# A nanobody against a GNAT family acetyltransferase: replacements at the interface, in order

The target is an acetyltransferase of the GNAT family from Gammaproteobacteria, and the chain used here may be a single domain of it. Such enzymes typically move an acetyl group from acetyl-CoA to a substrate. The binder is a nanobody of 113 residues. Both chains are numbered sequentially from their first residue.

Target sequence: MPYQPIFELTHNHTLELLALYRKQWWSTSRTLEQTQLCIENSTLCVGIVNEEQQLIGFARVLSDKVFKALIFDVIVDSDYQGQGISTLNLDCIKTHPSLARVQHFELYCLPDMFDFYRKQGFSDEVSGVKLMRLTNPILDNK

Starting design: QVQLQESGGGLVQAGGSLRLSCAASGNISSISPMGWYRQAPGKEREFVAAIYGLVTTIYADSVKGRFTISRDNAKNTVYLQMNSLKPEDTAVYYCASGSRRYWGQGTQVTVSS

Co-folded model of the target and the binder:
Amino acid sequence: MPYQPIFELTHNHTLELLALYRKQWWSTSRTLEQTQLCIENSTLCVGIVNEEQQLIGFARVLSDKVFKALIFDVIVDSDYQGQGISTLNLDCIKTHPSLARVQHFELYCLPDMFDFYRKQGFSDEVSGVKLMRLTNPILDNK
Amino acid sequence: QVQLQESGGGLVQAGGSLRLSCAASGNISSISPMGWYRQAPGKEREFVAAIYGLVTTIYADSVKGRFTISRDNAKNTVYLQMNSLKPEDTAVYYCASGSRRYWGQGTQVTVSS
């Protein structure tokens, strides 16, 4: 039985997503409230579920639906890696009708993921553009 | 690569039904997203329906309740069942795969009043 994409996460899926976040080095401290807000304020969320309807893959998108779709939080449950789940997630994002007119799909990744994303049509040839980050001073308390 | 071949178009009276097929060949995953689009003369190509995995579907508002997309992975084929057809549904219907990298050549649907 193949895995199924979903575009609406149930409350139970949100709890499962929180568990997935807590296994990722970049999101180990996320709370349920933050996870709920993150989903609620994303333009599109894509979950992948197994036959038991358990969440085993996730990604979310922030987009103005015109110029950019920023893809965040691409996760595959460690027990399900190597089975094309991230590829399915990205295909769902790239083909979703709500994003049909978006000019660029963009994401952040570590260099060891470059080959994977290049196979999906992404490129790091972006005219020398670099990420600049300001840590919010109100939240940076020490 | 992937080749897509649409079939099942034709002339039908308003209120009638047609079933379109899109046979896929080549290197395509059985769970890759597949979709139907249409283009009427003088209009832009517009989204009709898509299927993600085996059962997750999205429809344009203009066809909800009348059209049903489905797939048969054993045949590598996606279907569009079109019921309660209206003259406004007259268009060339195209199927597309994955990231819309691959398109069929289209099949004409004409709905007469």

Structures and outcomes alike are computed, not measured: each change in binding is read from how a structure prediction model scores the variant's interface. Whether any of these designs binds in reality is unknown.

The site on the target brings together the strand residues Q4, P5 and I6, the helix residues L88, D91, C92 and T95, and the loop residues F7, H96 and P97. It is largely nonpolar, with D91 as a negative charge within it. In the starting design, the binder's CDR2 covers much of this surface. Y52 lies against target P5, F7 and C92, and its side chain hydrogen-bonds to the backbone of T95. L54 touches P2 and Q4 and makes a backbone hydrogen bond to Q4. T56 bonds to the backbone of P5 and rests on F7, while I58 covers F7, H96 and P97. From CDR1, I31 meets P2 and L88, and P33 meets D91 and C92. Framework residue F47 sits on P97.

Each variant below is compared with the template, meaning the best design so far, which at first is the starting design.

**Variant 1.** Y52L + G53R, two neighboring replacements in CDR2, ranks far lower than the template. Y52 had offered the target both an aromatic face and a hydrogen bond to the backbone of T95, while G53 only grazed Q4 and P5. In the variant, the model finds no reliable placement for either new side chain. Leucine is nonpolar and cannot make the tyrosine's side-chain hydrogen bond, which probably contributes, but the arginine arrives at the same time and its share is unknown. The template is unchanged.

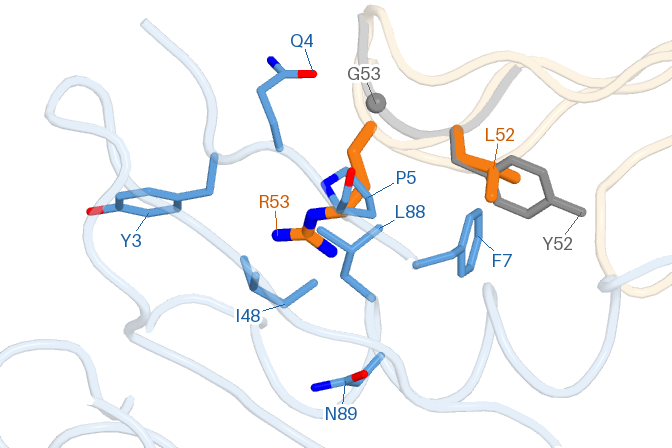
Y52L + G53R laid onto the template's pose, with old side chains in gray, new ones in orange and target residues including Q4, P5, F7 and L88 in blue. Each close-up shows one of several predicted models, with close polar atoms joined by dashes; the text goes by what most predictions agree on, which may be fewer bonds.

**Variant 2.** L54R in CDR2 + R100W in CDR3 scores above the template and replaces it. At position 54, the side chain's contacts with P2 and Q4 disappear, but the backbone hydrogen bond to Q4 stays. At position 100, an arginine that had only brushed K94, T95 and A100 becomes a tryptophan resting on T95. Nearby, S99 gains a hydrogen bond to D91, while P33 no longer touches C92. The large aromatic ring may account for the predicted gain, although this pair alone cannot separate the two replacements.

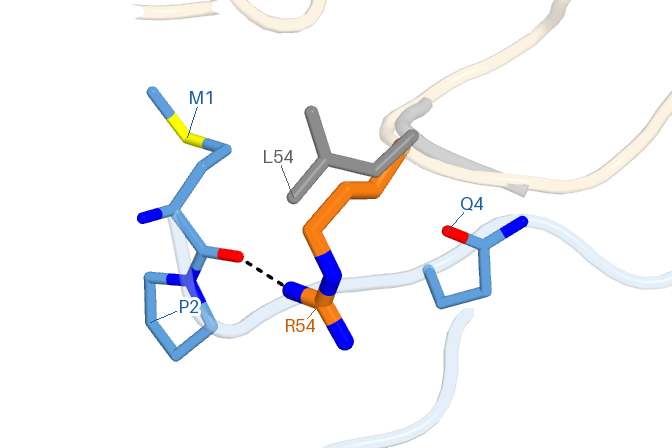
L54R at the interface, with target residues M1, P2 and Q4.

**Variant 3.** S30N in CDR1 + Y52F in CDR2 ranks far below the template. Residue 30 has no lasting contact with the target either before or after. F52 still lies against F7 and C92, and it adds T95 and H96, but it loses P5 and the hydrogen bond to the backbone of T95. Elsewhere P33 regains C92, and T56 loses its contact with P5. Phenylalanine keeps the aromatic ring and lacks only the hydroxyl, so the missing hydrogen bond is a likely cause, with S30N not excluded. The template stays.

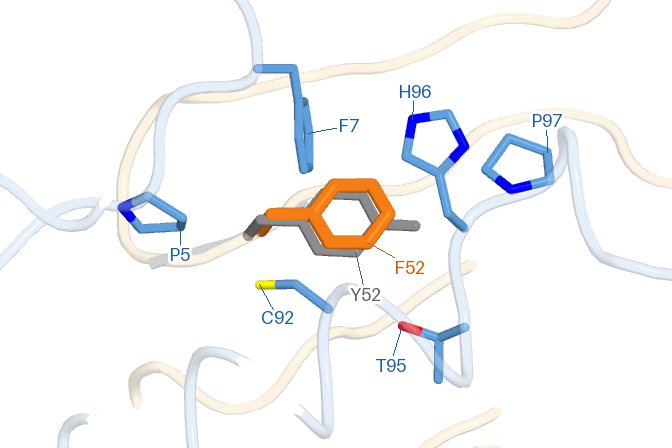
Y52F at the interface, with target residues P5, F7, C92, T95, H96 and P97.

**Variant 4.** S30Y + Y52H, again pairing CDR1 with CDR2, is predicted to be strongly harmful. S30 had no lasting contact to lose, whereas Y52 held P5, F7, C92 and the backbone of T95. Neither new residue is placed with confidence. Histidine is smaller and more polar than tyrosine, which may suit this mostly nonpolar pocket less well, but the bulky new tyrosine at position 30 could also be involved. The template is kept.

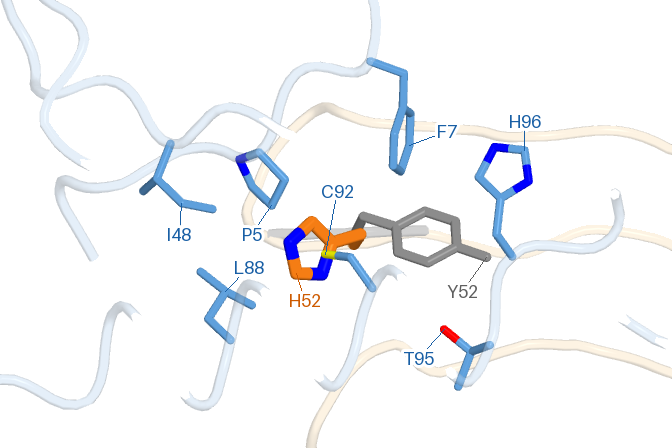
Y52H laid onto the template's pose, with target residues including P5, F7, C92 and T95.

**Variant 5.** R54E in CDR2 + S99N in CDR3 scores level with the template, so the pair is predicted to be harmless and is not carried forward. E54 keeps the backbone hydrogen bond to Q4 and also touches that residue. N99 keeps the hydrogen bond to D91 and adds contact with D91 and T95. Reversing the charge at position 54 changes little, perhaps because the bond that persists there comes from the backbone and not from the side chain.

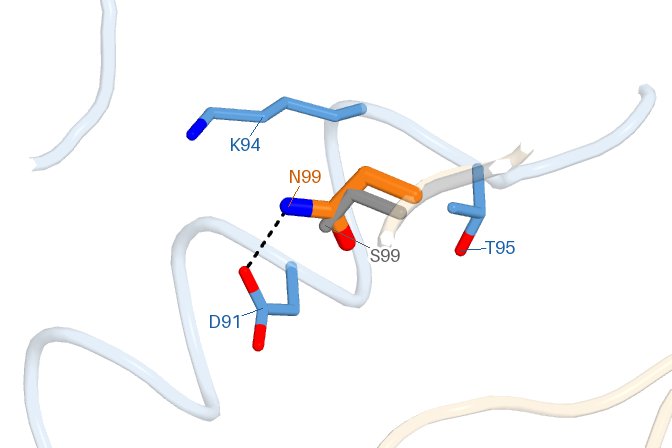
S99N at the interface, with target residues D91, K94 and T95.

**Variant 6.** Y52R in CDR2 + S99T in CDR3 falls far below the template. Before the change, Y52 supplied its aromatic contacts and the hydrogen bond to the backbone of T95, and S99 bonded to D91. Afterward the model is unsure where either new side chain goes. A charged arginine is a poor match for the nonpolar surface of F7, P5 and C92, which probably matters here, though S99T is not tested apart from it. The template does not change.

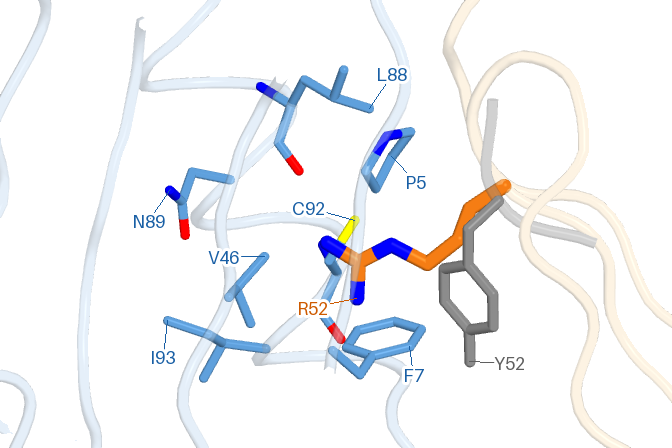
Y52R laid onto the template's pose, with target residues including P5, F7, L88 and C92.

**Variant 7.** I58Q, a single replacement in CDR2, ranks lower than the template. Q58 touches the same three target residues as I58 did: F7, H96 and P97. P33 even gains C92, and Y52 gains contact with T95. The list of contacts therefore does not explain the loss. The change in character may: glutamine places a polar group against F7 and P97, where isoleucine is nonpolar. I58 remains in the template.

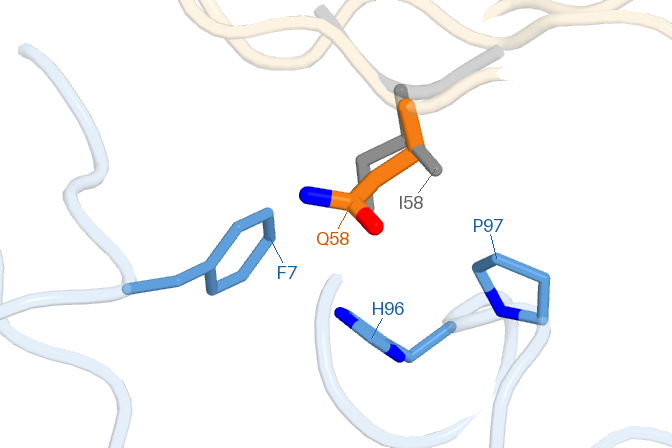
I58Q at the interface, with target residues F7, H96 and P97.

**Variant 8.** I31M, a single replacement in CDR1, makes no real difference to the ranking. I31 rests on M1 and L88 of the target; M31 keeps L88 and exchanges M1 for Y3. T56 loses its contact with P5. Both side chains are nonpolar and of similar size, which fits the unchanged result. The template keeps I31.

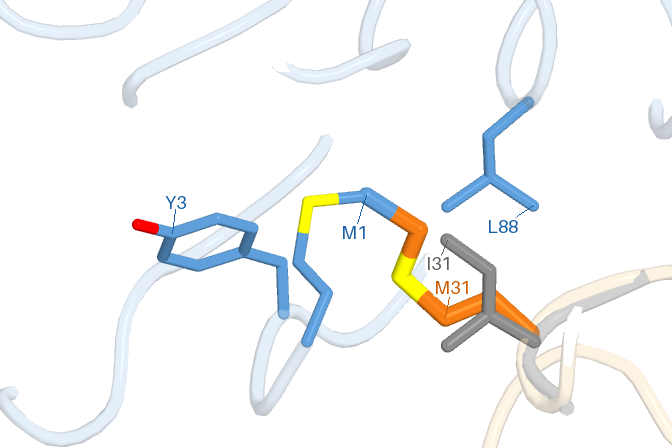
I31M at the interface, with target residues M1, Y3 and L88.

**Variant 9.** R54L in CDR2 + S99N in CDR3 scores about the same as the template and is not adopted. L54 restores the residue of the starting design, and the backbone hydrogen bond to Q4 is present as before. N99 again bonds to D91 and touches D91 and T95. Unless the two replacements offset each other, arginine at position 54 adds little over leucine, which suggests that W100 brought most of the predicted gain in variant 2.

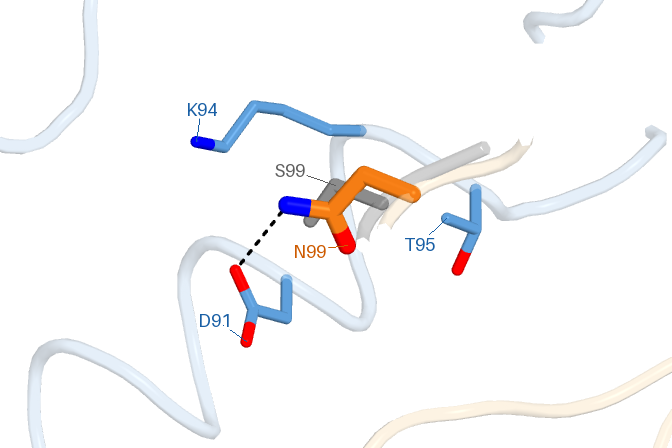
S99N at the interface, with target residues D91, K94 and T95.

**Variant 10.** Y52H + R54W, both in CDR2, ranks far lower than the template. The tyrosine's contacts and the backbone hydrogen bond at position 54 are no longer modelled with confidence. Position 54 has accepted glutamate and leucine with little effect, so the loss of Y52 is the likelier cause, yet tryptophan is much larger than either and may contribute. The template stands.

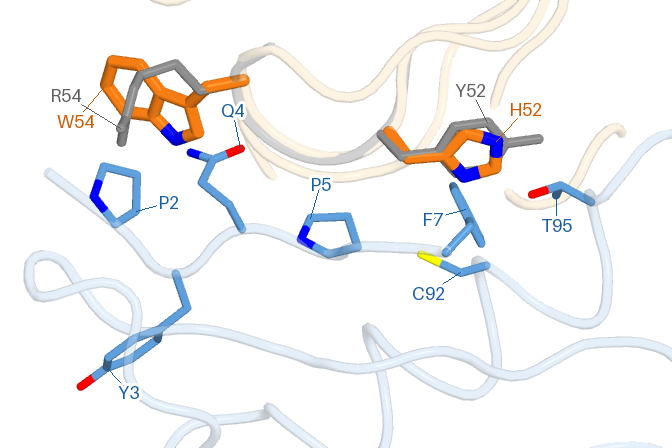
Y52H + R54W at the interface, with target residues including Q4, P5, F7, C92 and T95.

**Variant 11.** P33D in CDR1 + T56Y in CDR2 is predicted to be strongly harmful. P33 had rested on D91, and T56 had touched P5 and F7 while bonding to the backbone of P5. The model gives neither new residue a dependable position. Aspartate would bring a negative charge toward the target's own D91, a probable source of repulsion, but the much larger side chain at position 56 cannot be ruled out. Both original residues stay in the template.

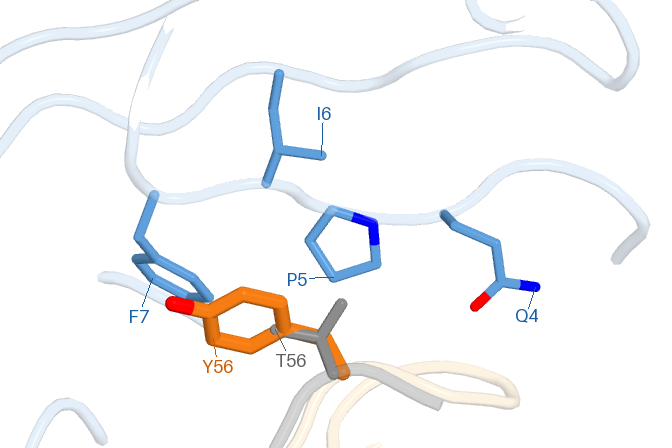
T56Y at the interface, with target residues Q4, P5, I6 and F7.

**Variant 12.** S99A, a single replacement in CDR3, ranks higher than the template and becomes the new one. S99 had made a hydrogen bond to D91; A99 gives that up and simply rests against the same residue. Y52 also gains contact with T95. Losing a hydrogen bond would not by itself suggest an improvement, and the contacts do not settle why the model prefers alanine.

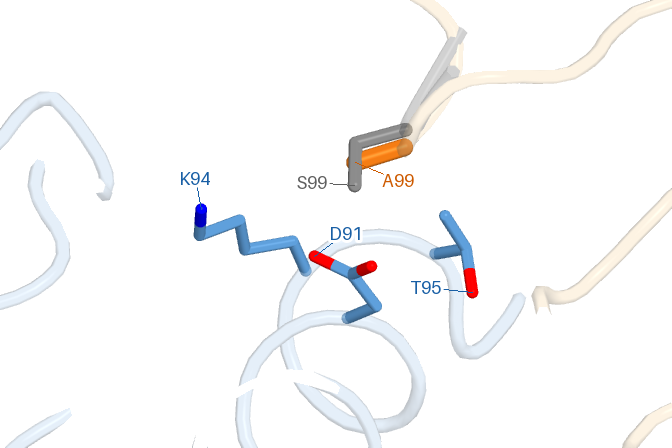
S99A at the interface, with target residues D91, K94 and T95.

**Variant 13.** P33L, a single replacement in CDR1, scores about level with the template, which is retained. L33 holds on to D91 and C92 and reaches T95 as well. Y52 gains a hydrogen bond to T95, while I31 loses L88. One nonpolar residue takes the place of another, and the gains and losses around it may roughly cancel.

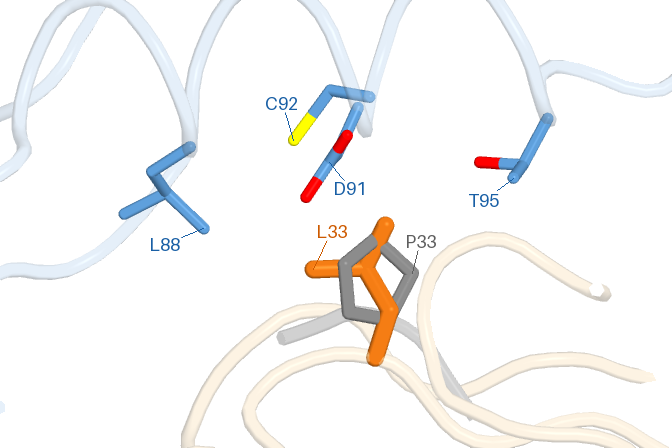
P33L at the interface, with target residues L88, D91, C92 and T95.

**Variant 14.** R54G in CDR2 + W100R in CDR3 drops far below the template. R54 had its backbone hydrogen bond to Q4, and W100 rested on T95; neither new residue is confidently placed. Removing the large aromatic side chain at position 100 is a plausible cause, though glycine at position 54 may add to the loss. W100 and R54 remain.

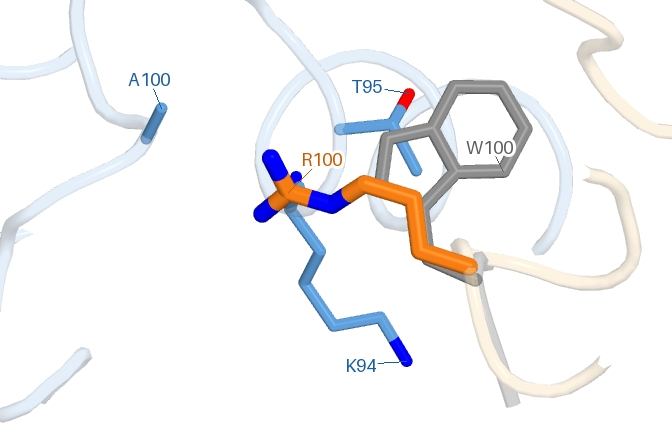
W100R at the interface, with target residues K94, T95 and A100.

**Variant 15.** P33L in CDR1 + R101E in CDR3 scores above the template and takes its place. L33 behaves as it did alone, touching D91, C92 and T95. Y52 again gains a hydrogen bond to T95, this time losing its packing there, and I31 again loses L88. R101 had sat near the target's K94, a like charge; E101 makes no lasting contact. Since P33L alone is neutral, the predicted gain depends on R101E, probably through relief of that repulsion.

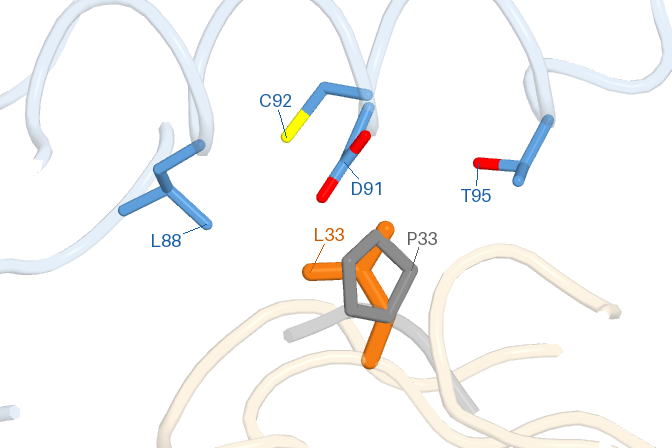
P33L at the interface, with target residues L88, D91, C92 and T95.

**Variant 16.** R54Y in CDR2 + W100R in CDR3 ranks far lower than the template. On paper the contacts look rich: Y54 touches M1, bonds to its backbone and keeps the backbone hydrogen bond to Q4, while R100 bonds to the backbone of K94 and still touches T95. The added bonds do not make up for what is lost, perhaps because arginine puts a positive charge beside K94 where an aromatic ring had been. The effect of Y54 is not isolated. The template is unchanged.

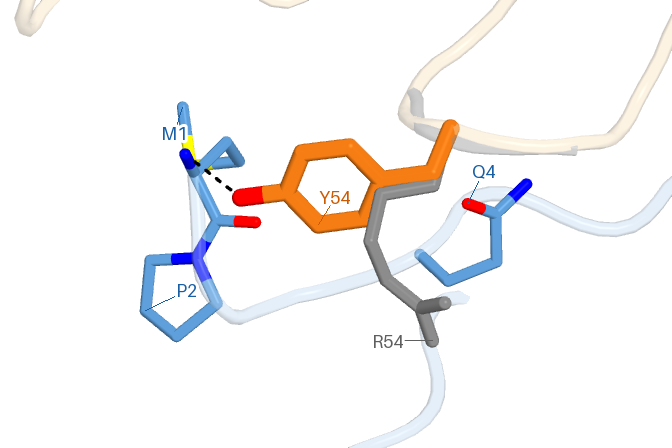
R54Y at the interface, with target residues M1, P2 and Q4.

The best design overall is therefore variant 15, which carries P33L, L54R, S99A, R100W and R101E. It ranks far above the starting design, and its interface is modelled with confidence.

Final design: QVQLQESGGGLVQAGGSLRLSCAASGNISSISLMGWYRQAPGKEREFVAAIYGRVTTIYADSVKGRFTISRDNAKNTVYLQMNSLKPEDTAVYYCASGAWEYWGQGTQVTVSS

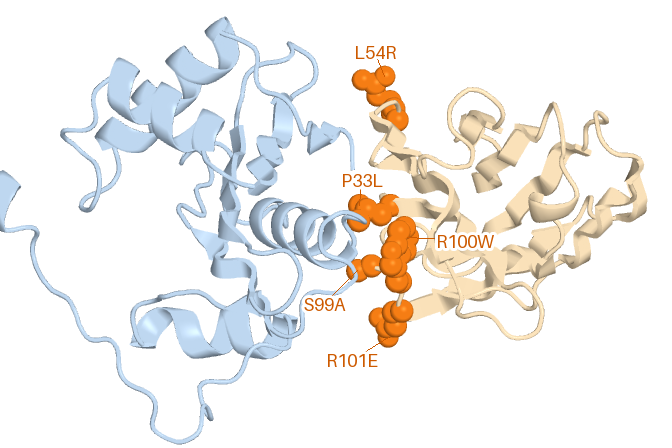
The whole final complex, with the target in pale blue, the binder in pale orange and the side chains that differ from the start as orange spheres.

**What this target wants from a binder**

The predictions favor a mostly nonpolar surface built around a tyrosine at position 52. In the final design, Y52 covers P5, F7 and C92 and hydrogen-bonds to T95. Leucine, phenylalanine, histidine and arginine there all rank far lower, and although each came with a second replacement, the pattern is consistent. Phenylalanine's result suggests that the ring alone is not enough.

Position 100 favors a large aromatic residue against T95. Tryptophan arrived in a higher-ranking pair, and both returns to arginine fell far, always alongside a change at position 54. Position 58 favors a nonpolar side chain over F7, H96 and P97, since glutamine alone ranks lower despite equal contacts.

Position 33 accepts proline or leucine beside D91 and C92; aspartate is best avoided there, though it was tried only with T56Y. Position 31 takes isoleucine or methionine equally well. At position 99, alanine is preferred to serine against D91, for reasons the contacts leave open.

Near K94, charge deserves attention: glutamate at position 101 is favored over arginine. Position 54 seems tolerant, with arginine, glutamate and leucine scoring alike while the backbone hydrogen bond to Q4 persists. Glycine, tryptophan and tyrosine appear there only in variants that also disturb position 52 or 100, so their own effects remain unknown, as do those of the replacements at positions 30, 53 and 56.